Engineer: What is the target?

Analyst: An antibiotic biosynthesis monooxygenase from Alphaproteobacteria, or possibly one domain of it. The site spans a helix, a glycine-rich loop and an exposed strand.

Engineer: The target sequence is MMTTLRLQTSAILLAGSIFNGGGAMAQEGPGQGYARIANGAYSVVAEVRAKPGKEAELRAITLPLIELVRGDPANLVYFLQENRETPGHFIFYEIFANEADFEAHNAMPYVQEWFAKLPDLAEGGVKVMRMQVLAPAGN

The starting minibinder is MSKREKVERELRKRGLELRVEFIEFEDGVYAQFIIIDPDANWEYTLTEPVGYNDEDFDNAVRKAYKEFLEFEELEDYYEEEEE

Folding the sequences together gives this model.
Amino acid sequence: MMTTLRLQTSAILLAGSIFNGGGAMAQEGPGQGYARIANGAYSVVAEVRAKPGKEAELRAITLPLIELVRGDPANLVYFLQENRETPGHFIFYEIFANEADFEAHNAMPYVQEWFAKLPDLAEGGVKVMRMQVLAPAGN
Amino acid sequence: MSKREKVERELRKRGLELRVEFIEFEDGVYAQFIIIDPDANWEYTLTEPVGYNDEDFDNAVRKAYKEFLEFEELEDYYEEEEE
């Protein structure tokens, strides 16, 4: 698999490492997008629970969000997770560069459509915890 | 006092705030009732159909508040059992 070089307009200062002794420029490849997420990036943990008997239906309407959100260039991380012991209990783990990007995502029609389906499918509402990413100095 | 104002007052007694956002879909209007703890960095969003009149909104805000209270009661129950 060939890695495509991406052009950048600003200099990136890299701290040296004890491996190989390098102060090399950051490289792009599998997994490196996570390493480039800045300290203080806006993250949320969101939780929703299906009504009893609605687990499969809630899952079915929620799964399509994965590709739609990951297709948004403002989204840096999007994981939909289901509790291994509790079908229908979902946790979203999401990262955006800032709060405004998250709010814009939350306002997208396909997200609002998902929320509108919840009265019949979810027990209660969606709980959101607002977080910030902690990253090593120099990232 | 409207139903919204009564719910807002009860939430404030608990240190919480209510925000309401409306969304319009092809099948109707919905309200998002967002219950916020301004000190603890969480919010709880309940989305309910509200139709096109004040009675539907009043019913929706009461339903959202009842569902929030039920959610809160369930969390308290689990915390007690873990001790």

How do they meet?

Analyst: The binder's third strand pairs with the target's V126 to R130, while its sheet lies against the target helix around Q112, F115 and A116. All structures and binding effects here are computed, not measured.

Engineer: Should the first binder mutant, Q32F+T45S, be avoided?

Analyst: Yes, predicted binding drops. The binder's Q32 grazes the target's F115, while T45 packs against it and makes a backbone hydrogen bond to target V126. The mutant has no reliable pose, so either the added ring or the lost methyl could be responsible.

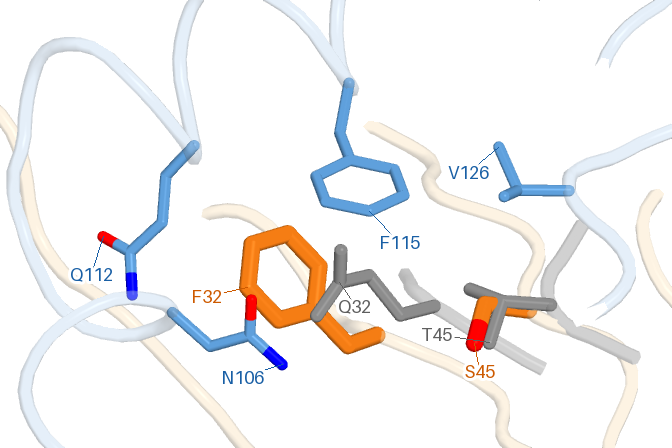
Q32F+T45S near target Q112, F115 and V126, with old side chains gray, new ones orange and target residues blue. Here and below, any dashes link polar atoms that lie close in one sampled model; the text goes by what most predictions agree on, which may be fewer bonds.

Engineer: Does E43A+L46E leave binding intact?

Analyst: No, predicted binding falls sharply, with no dependable pose. Alanine cannot keep E43's salt bridge to the target's R130, and glutamate puts a charge where L46 rests on target G124 and G125. Both could be costly.

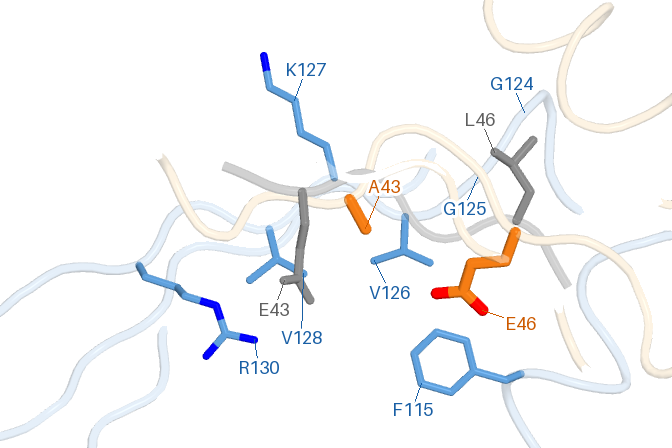
E43A+L46E laid onto the earlier pose, near target G124, G125 and R130.

Engineer: A40K would impair recognition of the target. True?

Analyst: Not true; predicted recognition stays steady. Neither alanine nor lysine in this binder loop keeps contact with the target.

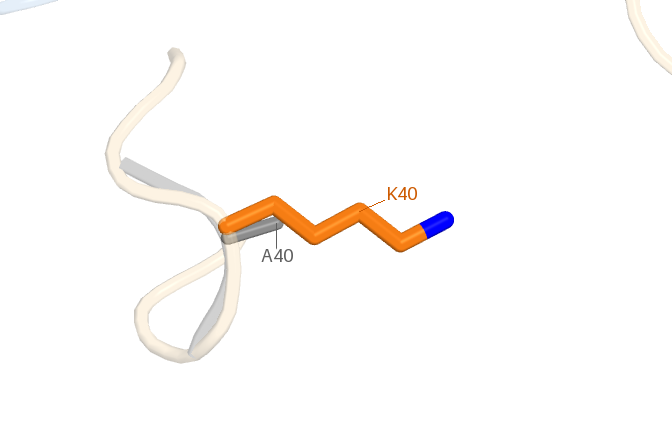
A40K, with no target residue close enough to draw.

Engineer: Can E43D+E67R out-bind the best design so far?

Analyst: No, it is predicted to tie. On the third strand, D43 keeps the backbone bond to target V128 and the salt bridge to R130. On the second helix, R67 hydrogen-bonds to the target's G124 backbone, which E67 only skims. Binder E72 gains a salt bridge to target K127, but binder Y44 leaves G124. The starting design stays.

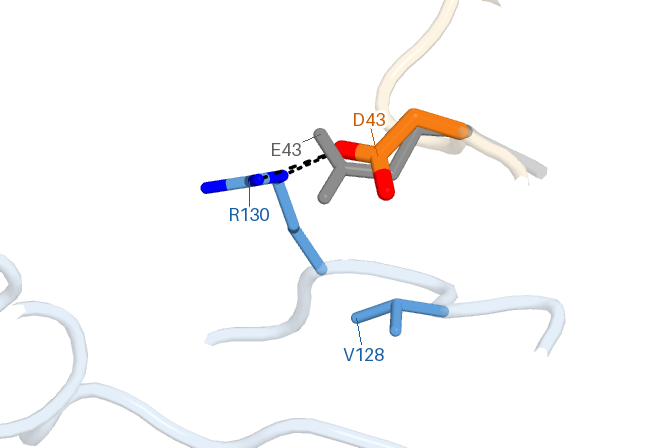
E43D beside target V128 and R130.

Engineer: Should P49E be avoided?

Analyst: Not necessarily; it is neutral in the predictions. Glutamate gives up the proline's packing on target P119, suggesting that contact matters little.

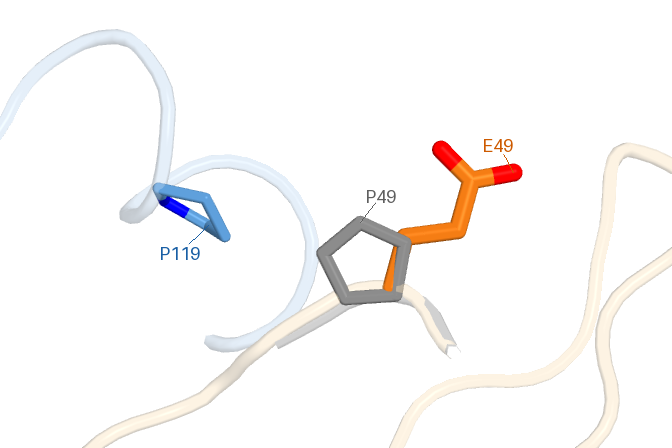
P49E beside target P119.

Engineer: Does E43Q+Y44F preserve binding?

Analyst: No, it is expected to impair it, and the pose becomes uncertain. Glutamine removes the charge facing target R130. Phenylalanine removes the hydroxyl from Y44, which lies along target G124 to K127 and hydrogen-bonds to G125's backbone. This pair cannot separate the effects.

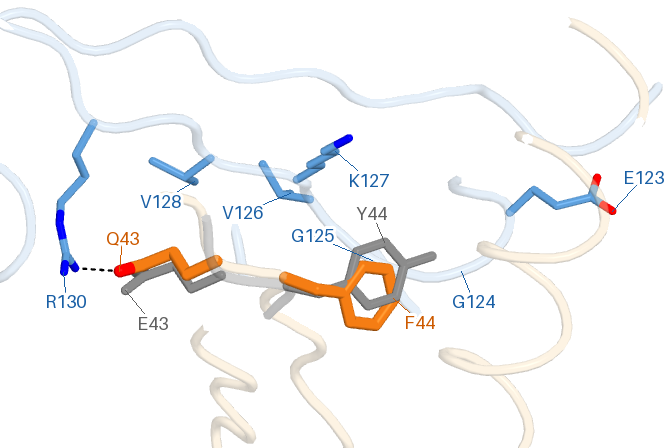
E43Q+Y44F near target G125, K127 and R130.

Engineer: F71Y+E75R would impair recognition. True?

Analyst: Not true; computed recognition holds. On the binder's second helix, F71 packs against target K127 and E75 forms a salt bridge with it. Y71 merely brushes it and R75 brings a like charge close, so these contacts seem dispensable.

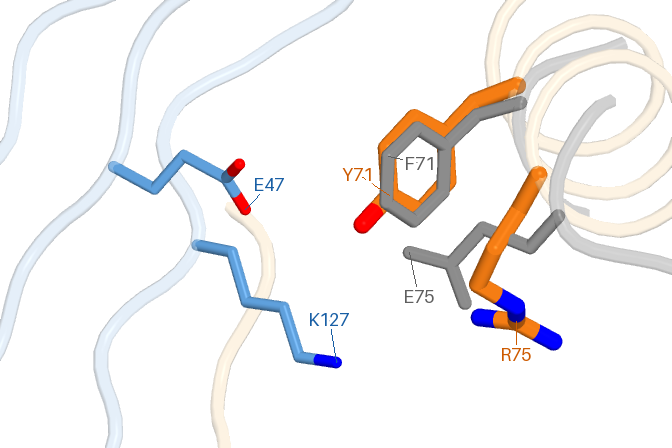
F71Y+E75R near target E47 and K127.

Engineer: Can F25R+Y30F beat the best design so far?

Analyst: No, it falls far short in the predictions, with no trustworthy pose. On the binder's first strand, F25 covers target Q112, E113 and A116; on the second, Y30 also meets A116. Arginine may suit that packing poorly, though Y30 loses its hydroxyl too.

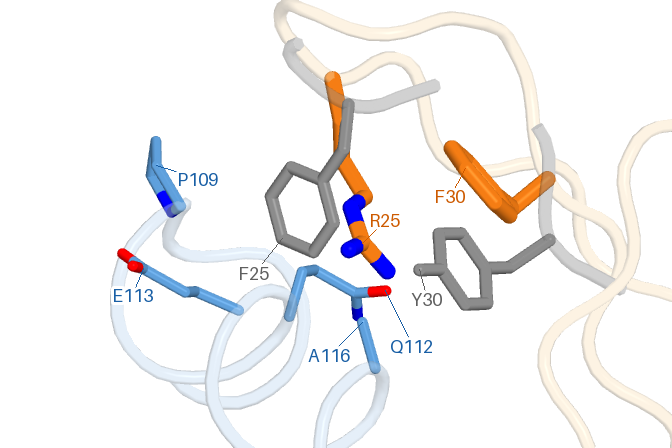
F25R+Y30F laid onto the earlier pose, near target Q112, E113 and A116.

Engineer: Should F25P+T47R be avoided?

Analyst: Yes, predicted binding drops steeply and no clear pose emerges. Proline can disrupt a strand, and arginine puts a long, charged chain where T47 packs on target F115. Either could explain it.

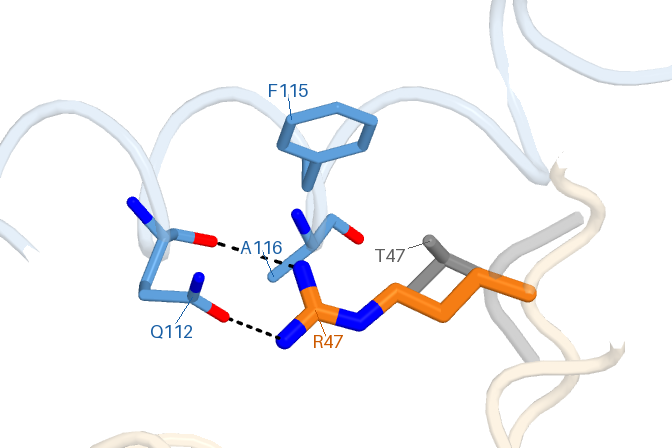
T47R near target Q112, F115 and A116.

Engineer: Does P49K+E75R leave binding intact?

Analyst: Yes, modelled binding is essentially untouched. The packing on target P119 and the salt bridge to K127 both go, and neither new side chain finds a lasting partner. The starting design still stands.

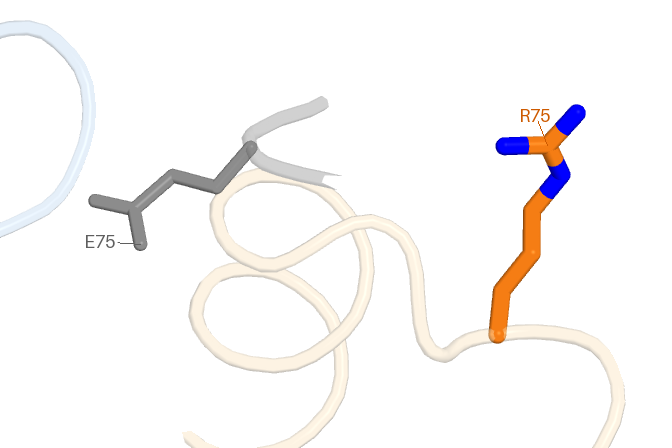
E75R with the old binder laid onto the new pose and no target residue close enough to draw.

Engineer: F25L would impair recognition. True?

Analyst: Not true; recognition is predicted to improve. Leucine keeps the packing on target Q112 and E113 but lets go of A116. A smaller hydrophobic side chain may sit more easily against the helix, though the contacts alone don't explain the gain. This becomes the best design so far.

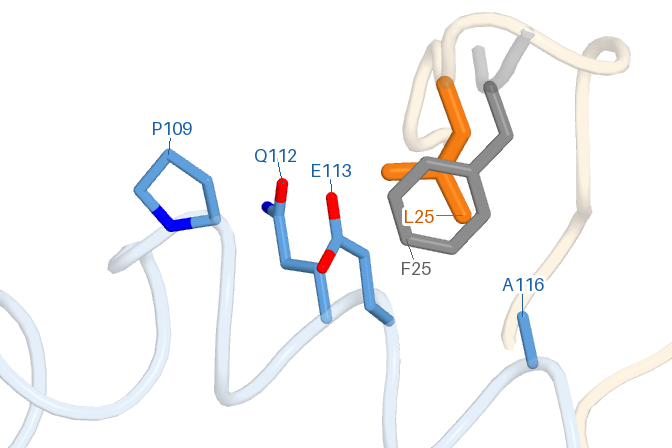
F25L near target Q112, E113 and A116.

Engineer: Can adding I23L+Y30I out-bind it?

Analyst: No, its predicted binding is far weaker. L23 still meets target Q112 and I30 still meets A116, but nearby binder L25 loses Q112 and E113. Reshaping its neighbours may pull it off the helix.

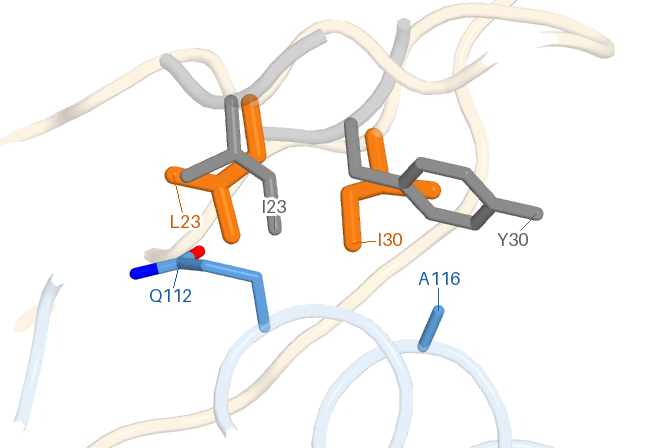
I23L+Y30I beside target Q112 and A116.

Engineer: Should Y30F+Y44F be avoided?

Analyst: Not necessarily; the predicted effect is neutral. F30 keeps target A116. The pose shifts, and F44 spreads along target G124 to K127, where Y44 in the best design so far packs only on K127. Neither hydroxyl looks essential, which casts suspicion on E43Q and F25R in the earlier pairs.

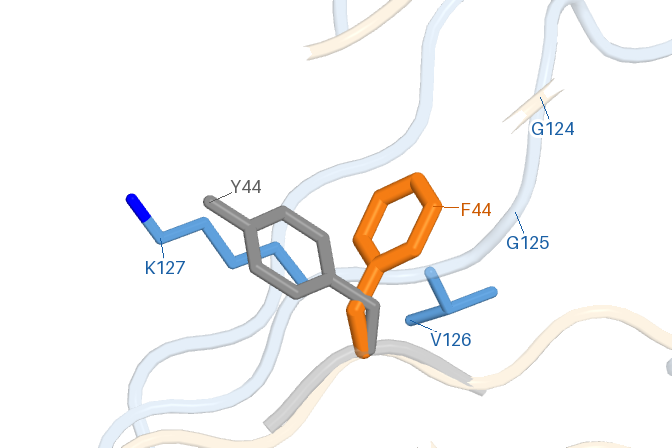
Y44F along target G124 to K127, with the old binder laid onto the new pose.

Engineer: Does T45I+E48L leave binding intact?

Analyst: Yes, and it is predicted to improve it. I45 keeps threonine's contacts with target F115 and V126 and also reaches V128. L48 packs on target P119, which glutamate hardly reaches. Binder Q32 gains a hydrogen bond to target Q112, while Y44 and L46 lose some packing. Nonpolar side chains plausibly suit this greasy patch, and both swaps are carried forward.

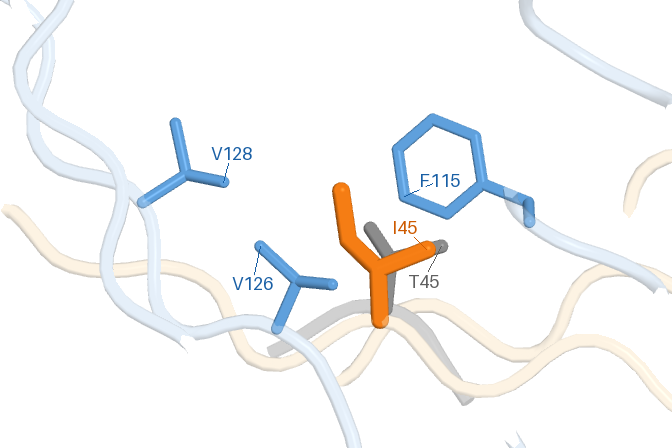
T45I near target F115, V126 and V128, with the old binder laid onto the new pose.

Engineer: L46V would impair recognition. True?

Analyst: Not true; expected recognition is unchanged. L46 now only skims target G124 and G125, and valine skims just G125. Binder Q32 loses its bond to target Q112 without apparent cost. Leucine stays.

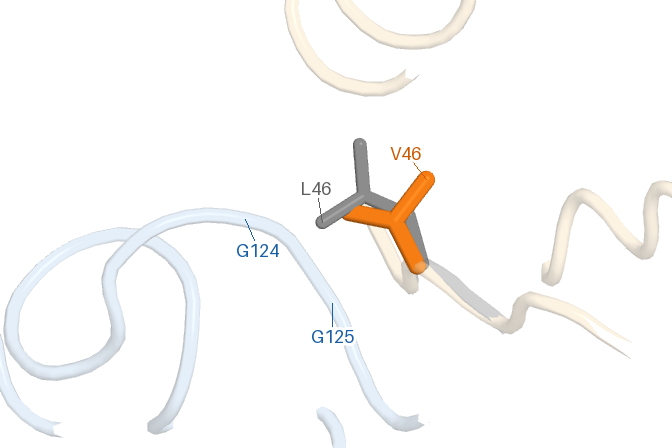
L46V beside target G124 and G125.

Engineer: Can Y30R out-bind the best design so far?

Analyst: No, the predictions give a tie. Arginine packs on target A116 as tyrosine does, perhaps through its long carbon chain, although binder L25 slips off target Q112. Tyrosine stays.

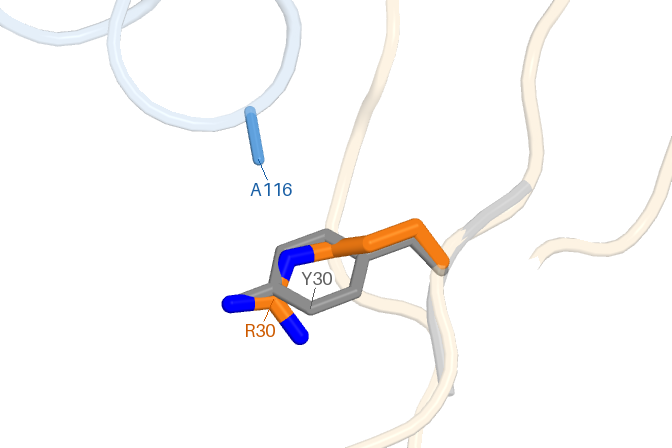
Y30R beside target A116.

Engineer: Should N41G+E43D be avoided?

Analyst: No, it boosts predicted binding. N41 hydrogen-bonds to the target's R130 backbone, and G41 does so backbone to backbone. D43 keeps glutamate's links to target V128 and R130. Binder D37 and W42 gain backbone bonds to R130, and W42 reaches target M129. Flexible glycine may let the strands pair more closely, but neither swap appears alone. Both are kept.

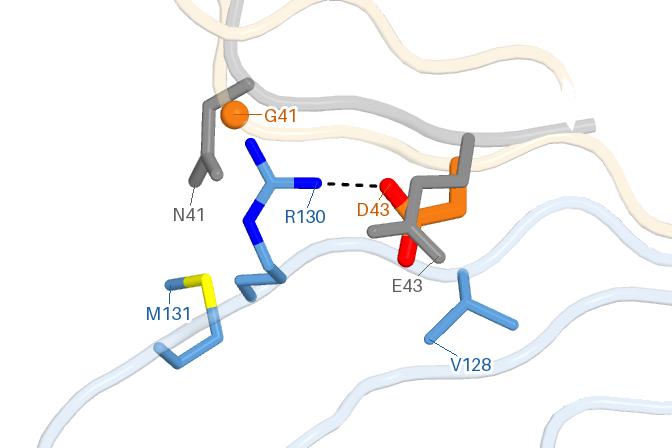
N41G+E43D near target V128, R130 and M131.

Engineer: Does I23V+W42E leave binding intact?

Analyst: No, computed binding suffers badly and the pose cannot be settled. Valine shortens the side chain touching target Q112, and glutamate replaces the large ring lying on target K127 and M129. Losing the ring seems costly, but the swaps aren't separated.

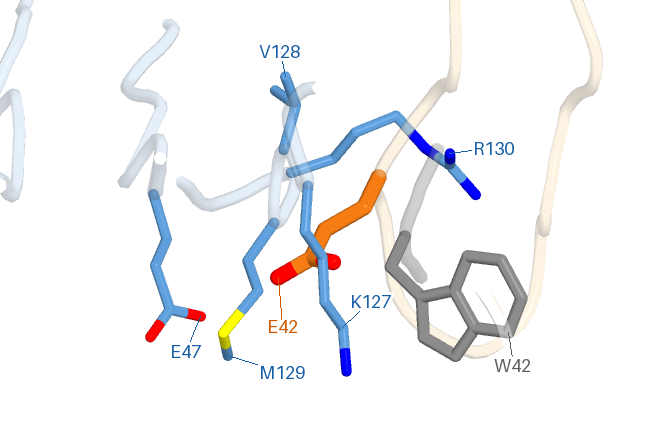
W42E laid onto the earlier pose, near target K127, M129 and R130.

Engineer: Which design is best overall?

Analyst: The one carrying F25L+N41G+E43D+T45I+E48L. It has a confident modelled interface and is predicted to bind far better than the start.

Its sequence is MSKREKVERELRKRGLELRVEFIELEDGVYAQFIIIDPDAGWDYILTLPVGYNDEDFDNAVRKAYKEFLEFEELEDYYEEEEE

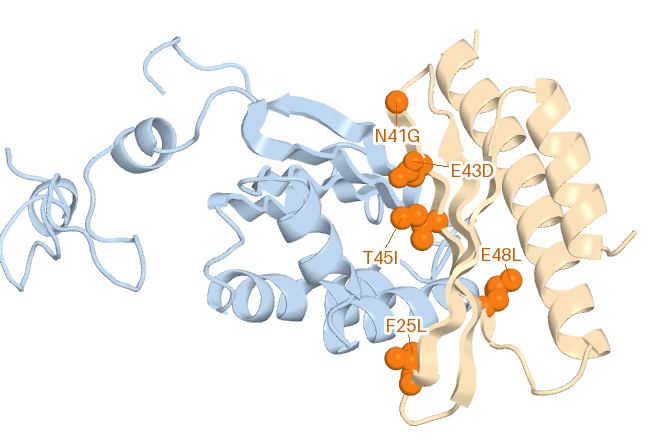
The final complex, with the target pale blue, the binder pale orange and side chains that differ from the start as orange spheres.

Engineer: So what does this target want from a binder?

Analyst: The predictions favor a strand that pairs with the target's V126, V128 and R130. Along that binder strand, they favor glycine at 41 together with aspartate at 43, whose acid meets R130, plus tryptophan at 42 over K127 and M129 and an aromatic ring at 44 by the glycine loop. Isoleucine at 45 and leucine at 48 together cover the target's F115 and P119.

Against the target helix, they favor leucine at binder position 25, flanked by I23 and a large side chain at 30. Binder positions 40, 49, 71 and 75 look tolerant.

The cautions all come from paired swaps, so they are less certain. The predictions argue against removing the acid at 43, placing charges at 25, 42, 46 or 47, putting proline at 25, and combining I23L+Y30I or Q32F+T45S.